The target was a HalOD1 output domain-containing protein from Haloarcula.

Target sequence: MTTSSGGSEGFRVGAGESPGDAVLRCVAAEKGCEVLDLAPLQDTIDVHALDQLFEAPGVEALEFSYEGFDVSVEPDRIYLTEQQ

Starting nanobody, numbered sequentially along the chain: EVQLVESGGGLVQPGGSLRLSCAASGSIANISVKAWYRQAPGKGRELVAGIFRQGNEFYADSVKGRFTISRDNAKNTLYLQMNSLRPEDTAVYYCAFLSYDYDLDGLPDYWGQGTLVTVSS

Computed backbone of the complex, before any changes:
């Protein structure tokens, strides 16, 4: 049932990987491109603030739009849903 | 120094709506996230919604589709429109601002005193 593209179980956030870096990696992988080919994530959100929010307890999921995806970030997983 | 004052809480029936306001004063130039947290009786504070300096909004799954965060930069005011309220939304709601402080526990630097929202028949 699991897929490498982050289907129903999403992409794992790696050990020692920040949420922001995970978003970049997962979106680049889903688009089949390099991270440098993406629009700067910092133009969409404050990447340091995203990472900082997940240091606190009680953060379940944060959702935003990036690179044509609805991105859902959880402490250990990222889900991507392609927008129309 | 930033001071935050919330308003707009009250008693509302399930299915009802409320609009919370947070008036900010002081120096806000170094604020990276403006957010709403809530704390139900006997529970810890939890993130409800926030807005990055860049304007992108984010929401906890439990409120997505029902709550809308917004801001008015000219008035230094943050808002939370709460629709389709449920008894489990009952909590003290806090306005909170997170500075560009990268190095610690991820908690906001500035907090208001809170405004009580009670959802009950």
């Amino acid at each position: 049932m699991t897929t490498s593209s982050g289907g129903s179980e999403g992409f794992r956030v790696g050990a020692g990987e920040s949420p922001g870096d995970a978003v970049l990696r997962c979106v680049a992988a889903e688009k089949g491109c390099e991270v440098l080919d993406l629009a700067p994530l910092q133009d969409t959100i404050d990447v340091h603030a995203l990472d900082q929010l997940f240091e606190a307890p009680g953060v379940e999921a944060l959702e935003f739009s990036y690179e044509g995806f609805d991105v859902s970030v959880e402490p250990d997983r990222i889900y991507l849903t392609e927008q129309q | 120094e930033v001071q935050l004052v919330e308003s707009g809480g009250g008693l509302v029936q399930p299915g009802g709506s409320l609009r919370l306001s947070c008036a900010a004063s002081g120096s806000i130039a170094n604020i990276s996230v403006k957010a709403w947290y809530r704390q139900a009786p006997g529970k810890g504070r939890e993130l409800v919604a926030g807005i990055f300096r860049q304007g992108n909004e984010f929401y906890a799954d439990s409120v997505k589709g029902r709550f809308t965060i917004s801001r008015d930069n000219a008035k230094n005011t943050l808002y939370l429109q709460m629709n389709s309220l449920r008894p489990e939304d009952t909590a003290v709601y806090y306005c909170a601002f997170l500075s560009y402080d990268y190095d610690l526990d991820g908690l906001p630097d500035y907090w208001g005193q809170g405004t009580l929202v009670t959802v009950s028949s």

Every structure and binding outcome described here was predicted by computation, and none was measured.

Engineering F52N+Y59F+L98F into the starting nanobody gave a predicted looser partner for the target. The mutations removed an aromatic ring and a hydroxyl from CDR2 and added a ring to CDR3. Neither binder could be placed reliably on the target, so no contact explained the decline. The starting sequence remained the current lead.

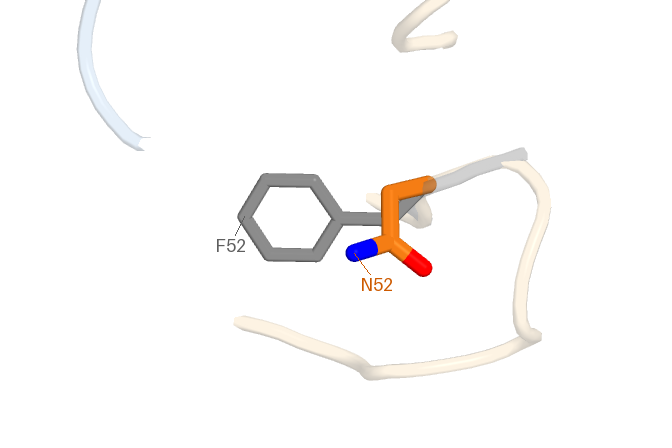
F52N, with the old binder overlaid on the new pose and no target residue near enough to draw; in all close-ups the old side chain is gray, the new one orange and the target blue. Dashes in these pictures mark polar contacts in a single prediction; only those that persist from model to model count as bonds in the text.

The D101N+L104V mutant was set against the current lead, and its predicted binding was indistinguishable. These CDR3 mutations removed a negative charge and shortened a hydrophobic side chain. Neither new residue touched the target consistently, and the pair was not kept.

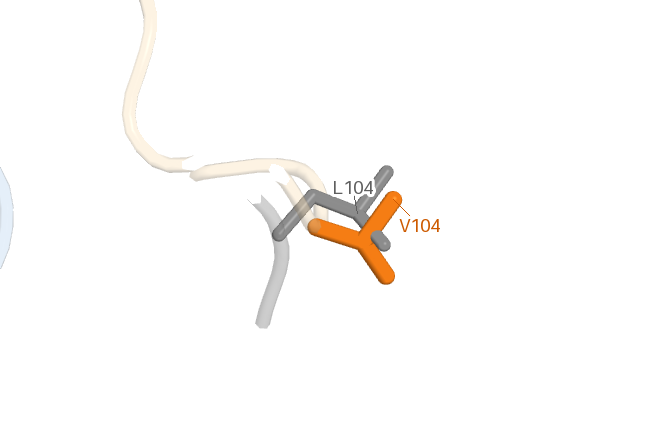
L104V, with no target residue near enough to draw.

For N56R+Y100F, predicted affinity was compromised. A long, positively charged side chain entered CDR2, and a CDR3 ring lost its hydroxyl. Although arginine might seem a natural partner for so acidic a target, the binding position stayed uncertain and the cause of the loss could not be traced.

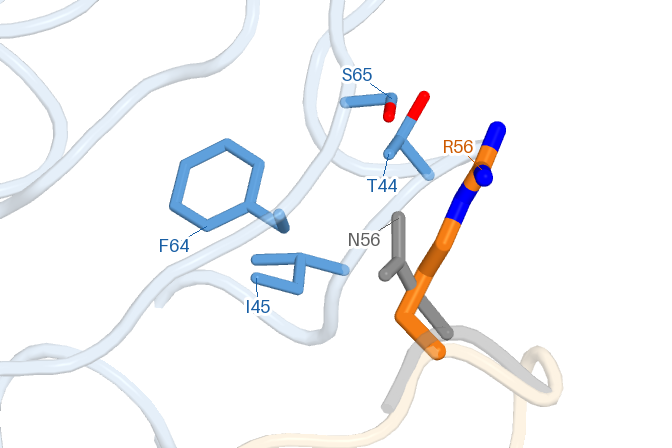
N56R beside target T44, I45, F64 and S65.

With L98F+D101N, the binder was expected to grip the target about as well as before. In CDR3, the new F98 ring rested against L53 in a target helix, while N101 again found no lasting partner. That hydrophobic contact came with no clear benefit, and the current lead stood.

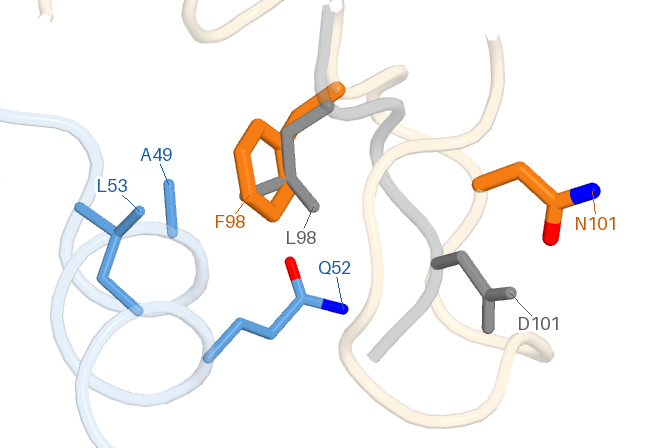
L98F+D101N with target A49, Q52 and L53.

Introducing F52M+N56D+F58I made the nanobody a looser partner in the prediction. CDR2 traded its phenylalanines for aliphatic side chains and gained a negative charge. Lost ring surface or repulsion from the acidic target could have contributed, but without a dependable model of the complex neither idea could be checked.

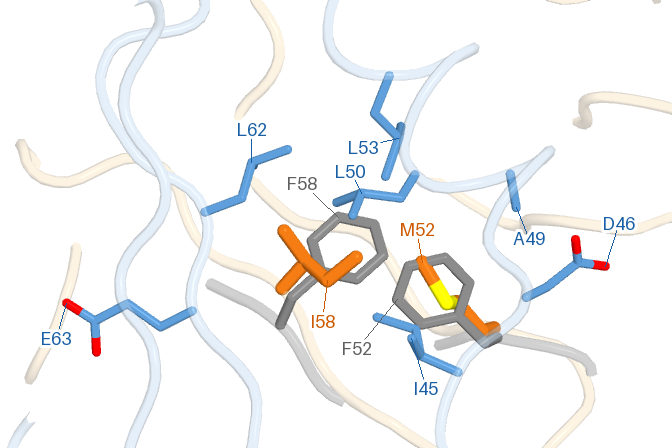
F52M+F58I with target I45, D46, A49, L50, L53, L62 and E63.

When D101Q+Y102W was compared with the current lead, computed binding was essentially the same. Removing a charge and enlarging an aromatic side chain in CDR3 left the binding position unresolved, and the mutant was set aside.

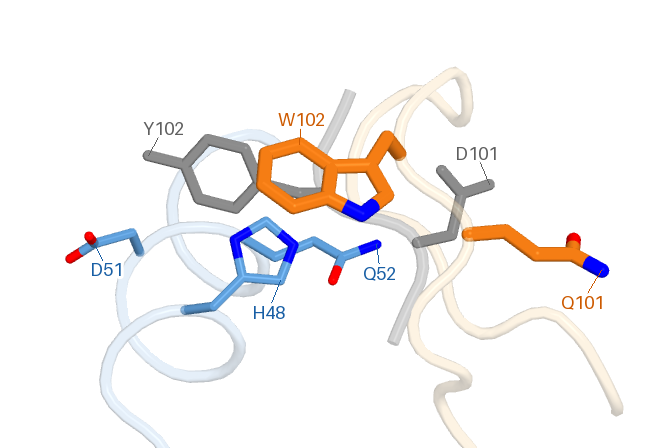
D101Q+Y102W near target H48, D51 and Q52.

The predicted affinity of V33Y+F52Y was reduced. The mutations put a bulky ring in CDR1 and a hydroxyl on a CDR2 ring. The complex was again too uncertain to offer an explanation, and the starting sequence was retained.

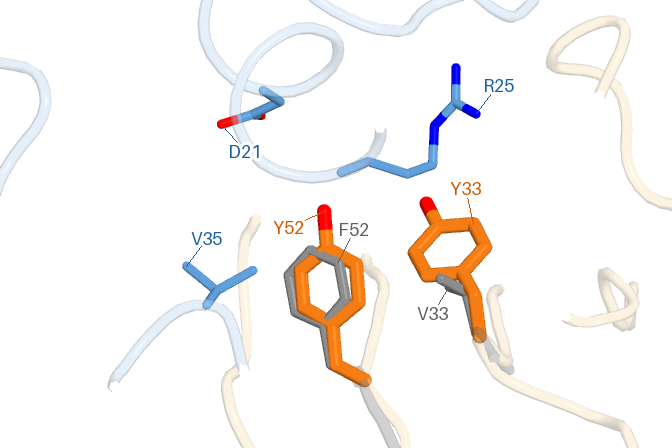
V33Y+F52Y, with the old binder overlaid on the new pose, and target D21, R25 and V35.

With N56T+D105E+G106T, the binder was predicted to grip the target far better. A defined interface appeared, in which T56 of CDR2 hydrogen-bonded to the backbone of target T44 and lay against target T44 and I45. Threonine suits such a site because it offers a hydroxyl and a methyl on one compact side chain. In CDR3, E105 and T106 made no persistent contact. T56 was thus the likeliest contributor, although it was not tested alone. This mutant became the current lead.

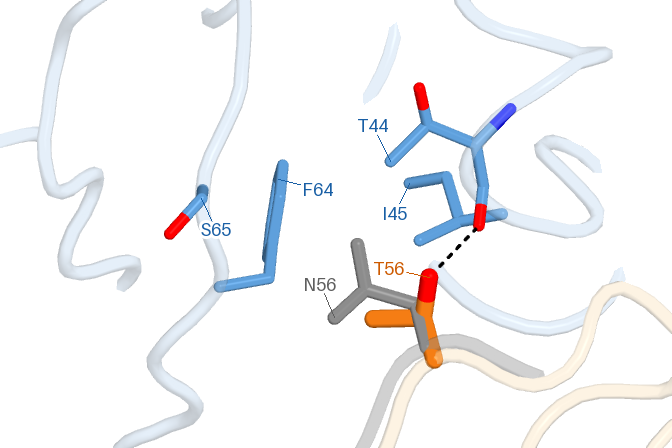
N56T beside target T44, I45, F64 and S65.

Building T56V+F58T into that lead produced a far looser predicted partner. Valine resembles threonine in shape but lacks the hydroxyl. V56 touched target I45, L62 and F64, but the bond to the T44 backbone was gone. T58 reached the backbone of target A61 and still met L62, yet lost the contact that F58 had made with L53.

Nearby, binder Q54 lost its bond to the target I45 backbone, and binder D61 approached the like-charged target E60. The new contacts apparently could not make up for the old ones, and both mutations were discarded.

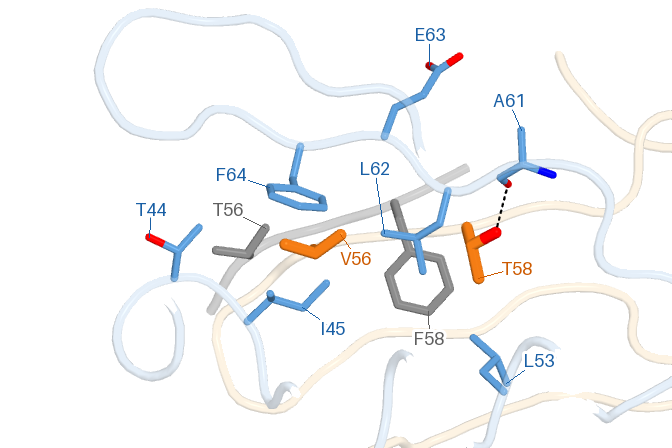
T56V+F58T with target T44, I45, L53, A61, L62, E63 and F64.

The V33I+P108I mutant was judged against the current lead, and its predicted binding was superior. In CDR1, V33 had only grazed A49 and L53 of the target helix, whereas isoleucine, one carbon longer, settled against both. In CDR3, position 108 stayed clear of the target, but neighboring L107 now met target A49 and Q52.

Binder L47 also gained a backbone hydrogen bond with target G58, while binder F52 and Y100 gave up some helix contacts. Better filling at position 33 and an altered CDR3 shape without proline were both plausible causes. The pair was carried forward.

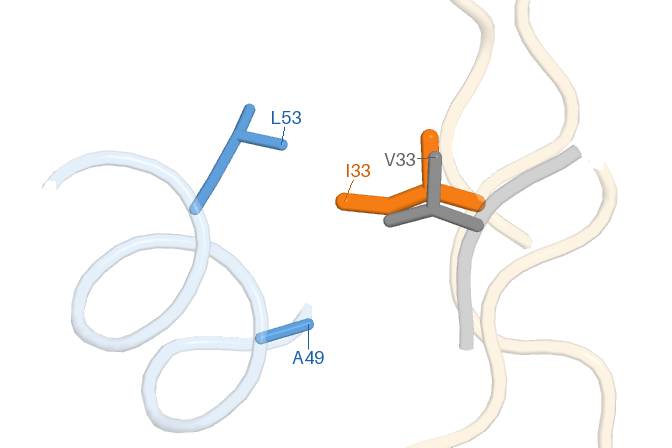
V33I with target A49 and L53.

For F58I+Y100F+Y102T, modelled affinity fell. I58 still touched target L62 but no longer reached L53, and the short T102 lost the contact that tyrosine had made with target H48. F100 preserved the contacts with target H48 and Q52. The loss of rings at 58 and 102 was therefore the more likely cost, and the current lead was unchanged.

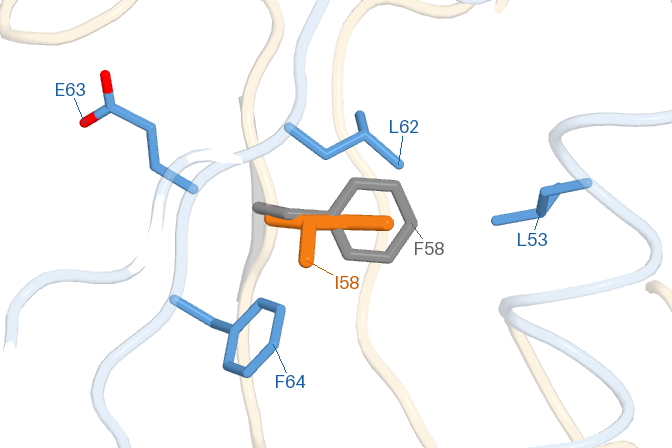
F58I with target L53, L62, E63 and F64.

With S32E+F58L+L107T, the predicted grip was far worse, and the binder no longer had a credible position on the target. In the current lead, S32 of CDR1 hydrogen-bonded to target D46, F58 lay against target L53 and L62, and L107 covered target A49, Q52 and L53. Glutamate would set one negative charge beside another, while the other mutations reduced hydrophobic surface. Any of these could have contributed.

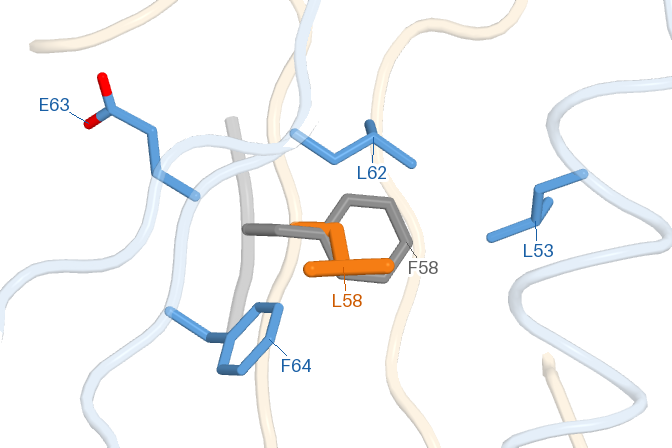
F58L with target L53, L62, E63 and F64.

Once S32Y+F58S was engineered in, the nanobody was predicted to be a far looser partner. Again no reliable complex formed. Tyrosine may have been too large for the place serine held beside target D46, and serine at 58 could hardly cover target L53 and L62. Because both replacements of S32 came with loss of the ring at 58, its own importance remained uncertain.

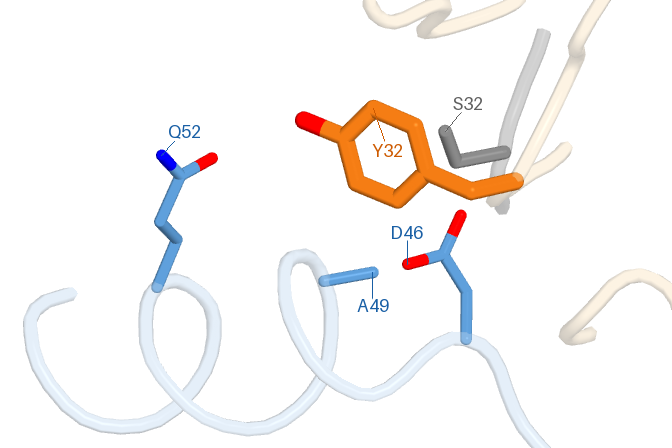
S32Y with target D46, A49 and Q52.

Set against the current lead, F58Y+D103Y showed superior predicted binding. Y58 left target L53, kept L62 and lay along the loop residues V59, E60 and A61, hydrogen-bonding to the E60 backbone. Tyrosine retained the ring while adding a polar group suited to exposed backbone. Binder F52 gained contacts with target A49 and L62, although binder L47 lost its hold on the target loop.

Position 103 touched the target neither as aspartate nor as tyrosine, but removing a negative charge might have helped at a distance. This mutant became the current lead.

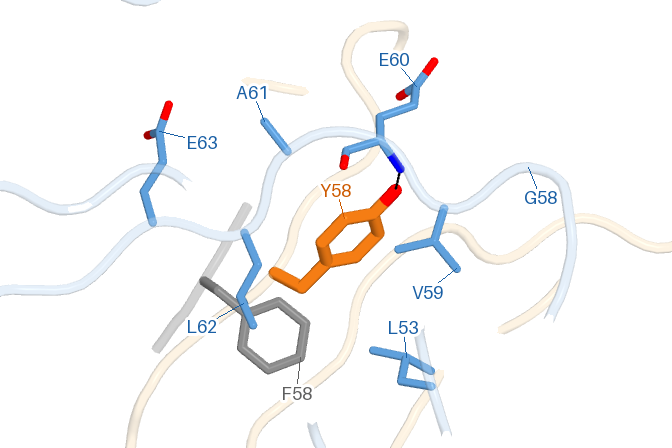
F58Y with target L53, G58, V59, E60, A61, L62 and E63.

Predicted affinity for T56N+Y58F was severely compromised. Both mutations restored starting residues. N56 still touched target I45 and F64 but did not bond to the T44 backbone. F58 returned to target L53 and L62, giving up the loop and the bond to E60. With the CDR3 mutations all still present, this showed that T56 and Y58 mattered as a pair, probably through their hydroxyls. Both were retained.

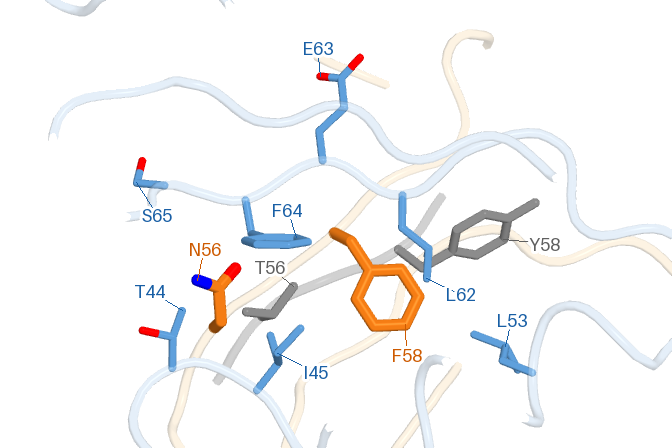
T56N+Y58F with target T44, I45, L53, L62, E63, F64 and S65.

With F52W+Y102W, the binder was expected to grip less well. F52 had occupied a hydrophobic patch formed by target I45, A49, L50, L53 and L62. Tryptophan lost L53 and L62 and touched D46 instead. Binder I33 also came away from the target helix, and binder Q54 lost its bond to the target D46 backbone. Since W102 still met target H48, excess bulk at 52 seemed the likelier problem. The mutant was not kept.

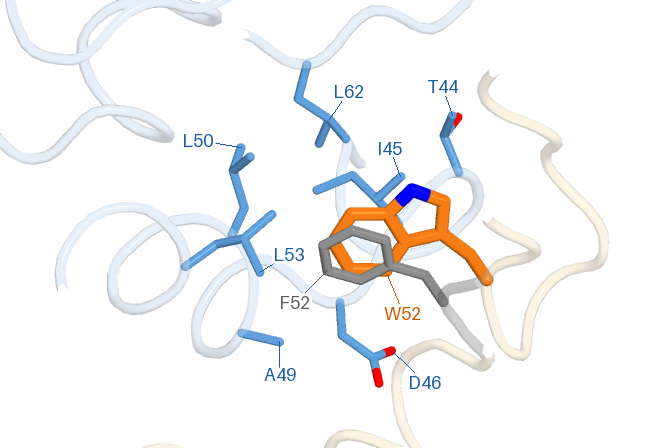
F52W with target T44, I45, D46, A49, L50, L53 and L62.

Placing F52V+Y58F in the current lead gave a far looser predicted partner, with no trustworthy binding position. Valine was presumably too small to span the patch that F52 had covered, and F58 lacked the hydroxyl for bonding to target E60. Their separate costs could not be resolved.

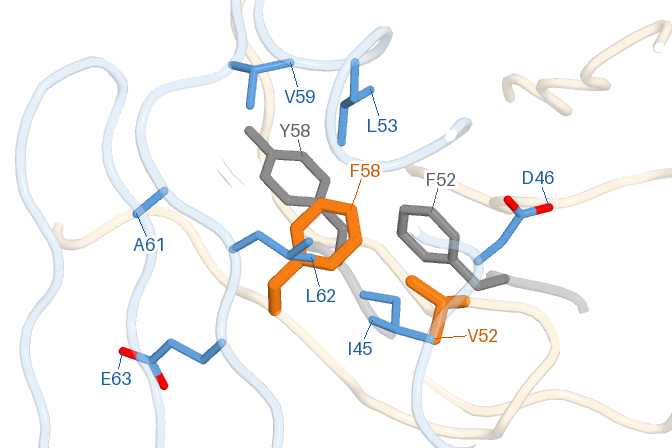
F52V+Y58F with target I45, D46, L53, V59, A61, L62 and E63.

The best design overall was therefore the lead obtained with F58Y+D103Y. It carried V33I+N56T+F58Y+D103Y+D105E+G106T+P108I, had a confidently modelled interface and was predicted to bind far better than the starting nanobody.

Final sequence: EVQLVESGGGLVQPGGSLRLSCAASGSIANISIKAWYRQAPGKGRELVAGIFRQGTEYYADSVKGRFTISRDNAKNTLYLQMNSLRPEDTAVYYCAFLSYDYYLETLIDYWGQGTLVTVSS

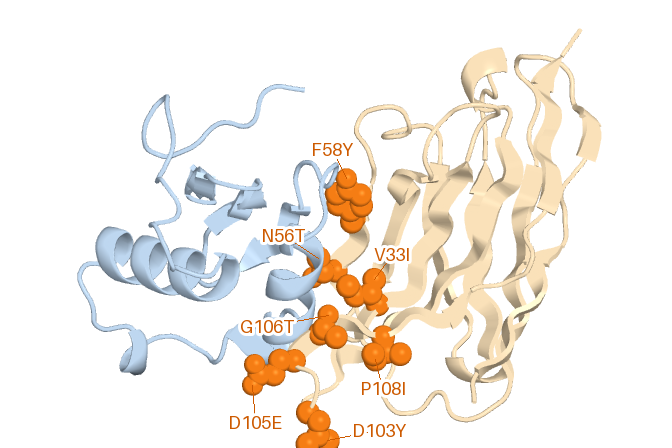
The whole final complex, with the target pale blue, the binder pale orange and side chains that differ from the start shown as orange spheres.

The predictions favored a binder that filled the target's hydrophobic patch and hydrogen-bonded to the backbone on either side. Phenylalanine suited position 52, against target I45, A49, L50, L53 and L62, with isoleucine at 33 beside it on target A49 and L53. Threonine at 56 and tyrosine at 58 combined nonpolar contact with bonds to the backbone of target T44 and E60, and binder Q54 added bonds to that of target Q42 and D46.

Around this core, the side chain of target D46 took a hydrogen bond from binder S32 and a salt bridge from binder R53, while framework K64 paired with target E63. The roles of R53 and K64 were not tested by mutation. In CDR3, the rings of Y100 and Y102 met target H48, L107 covered target A49 and Q52, and T106 hydrogen-bonded to target Q52 in the final model.

Because mutations always came in groups, the cautions were inferences. The predictions argued against larger or smaller residues at 52, non-aromatic residues at 58, bulk or negative charge at 32, and shortening the side chains at 102 or 107. They also disfavored giving up the hydroxyls at 56 and 58, even where the replacements kept hydrophobic contact with the target.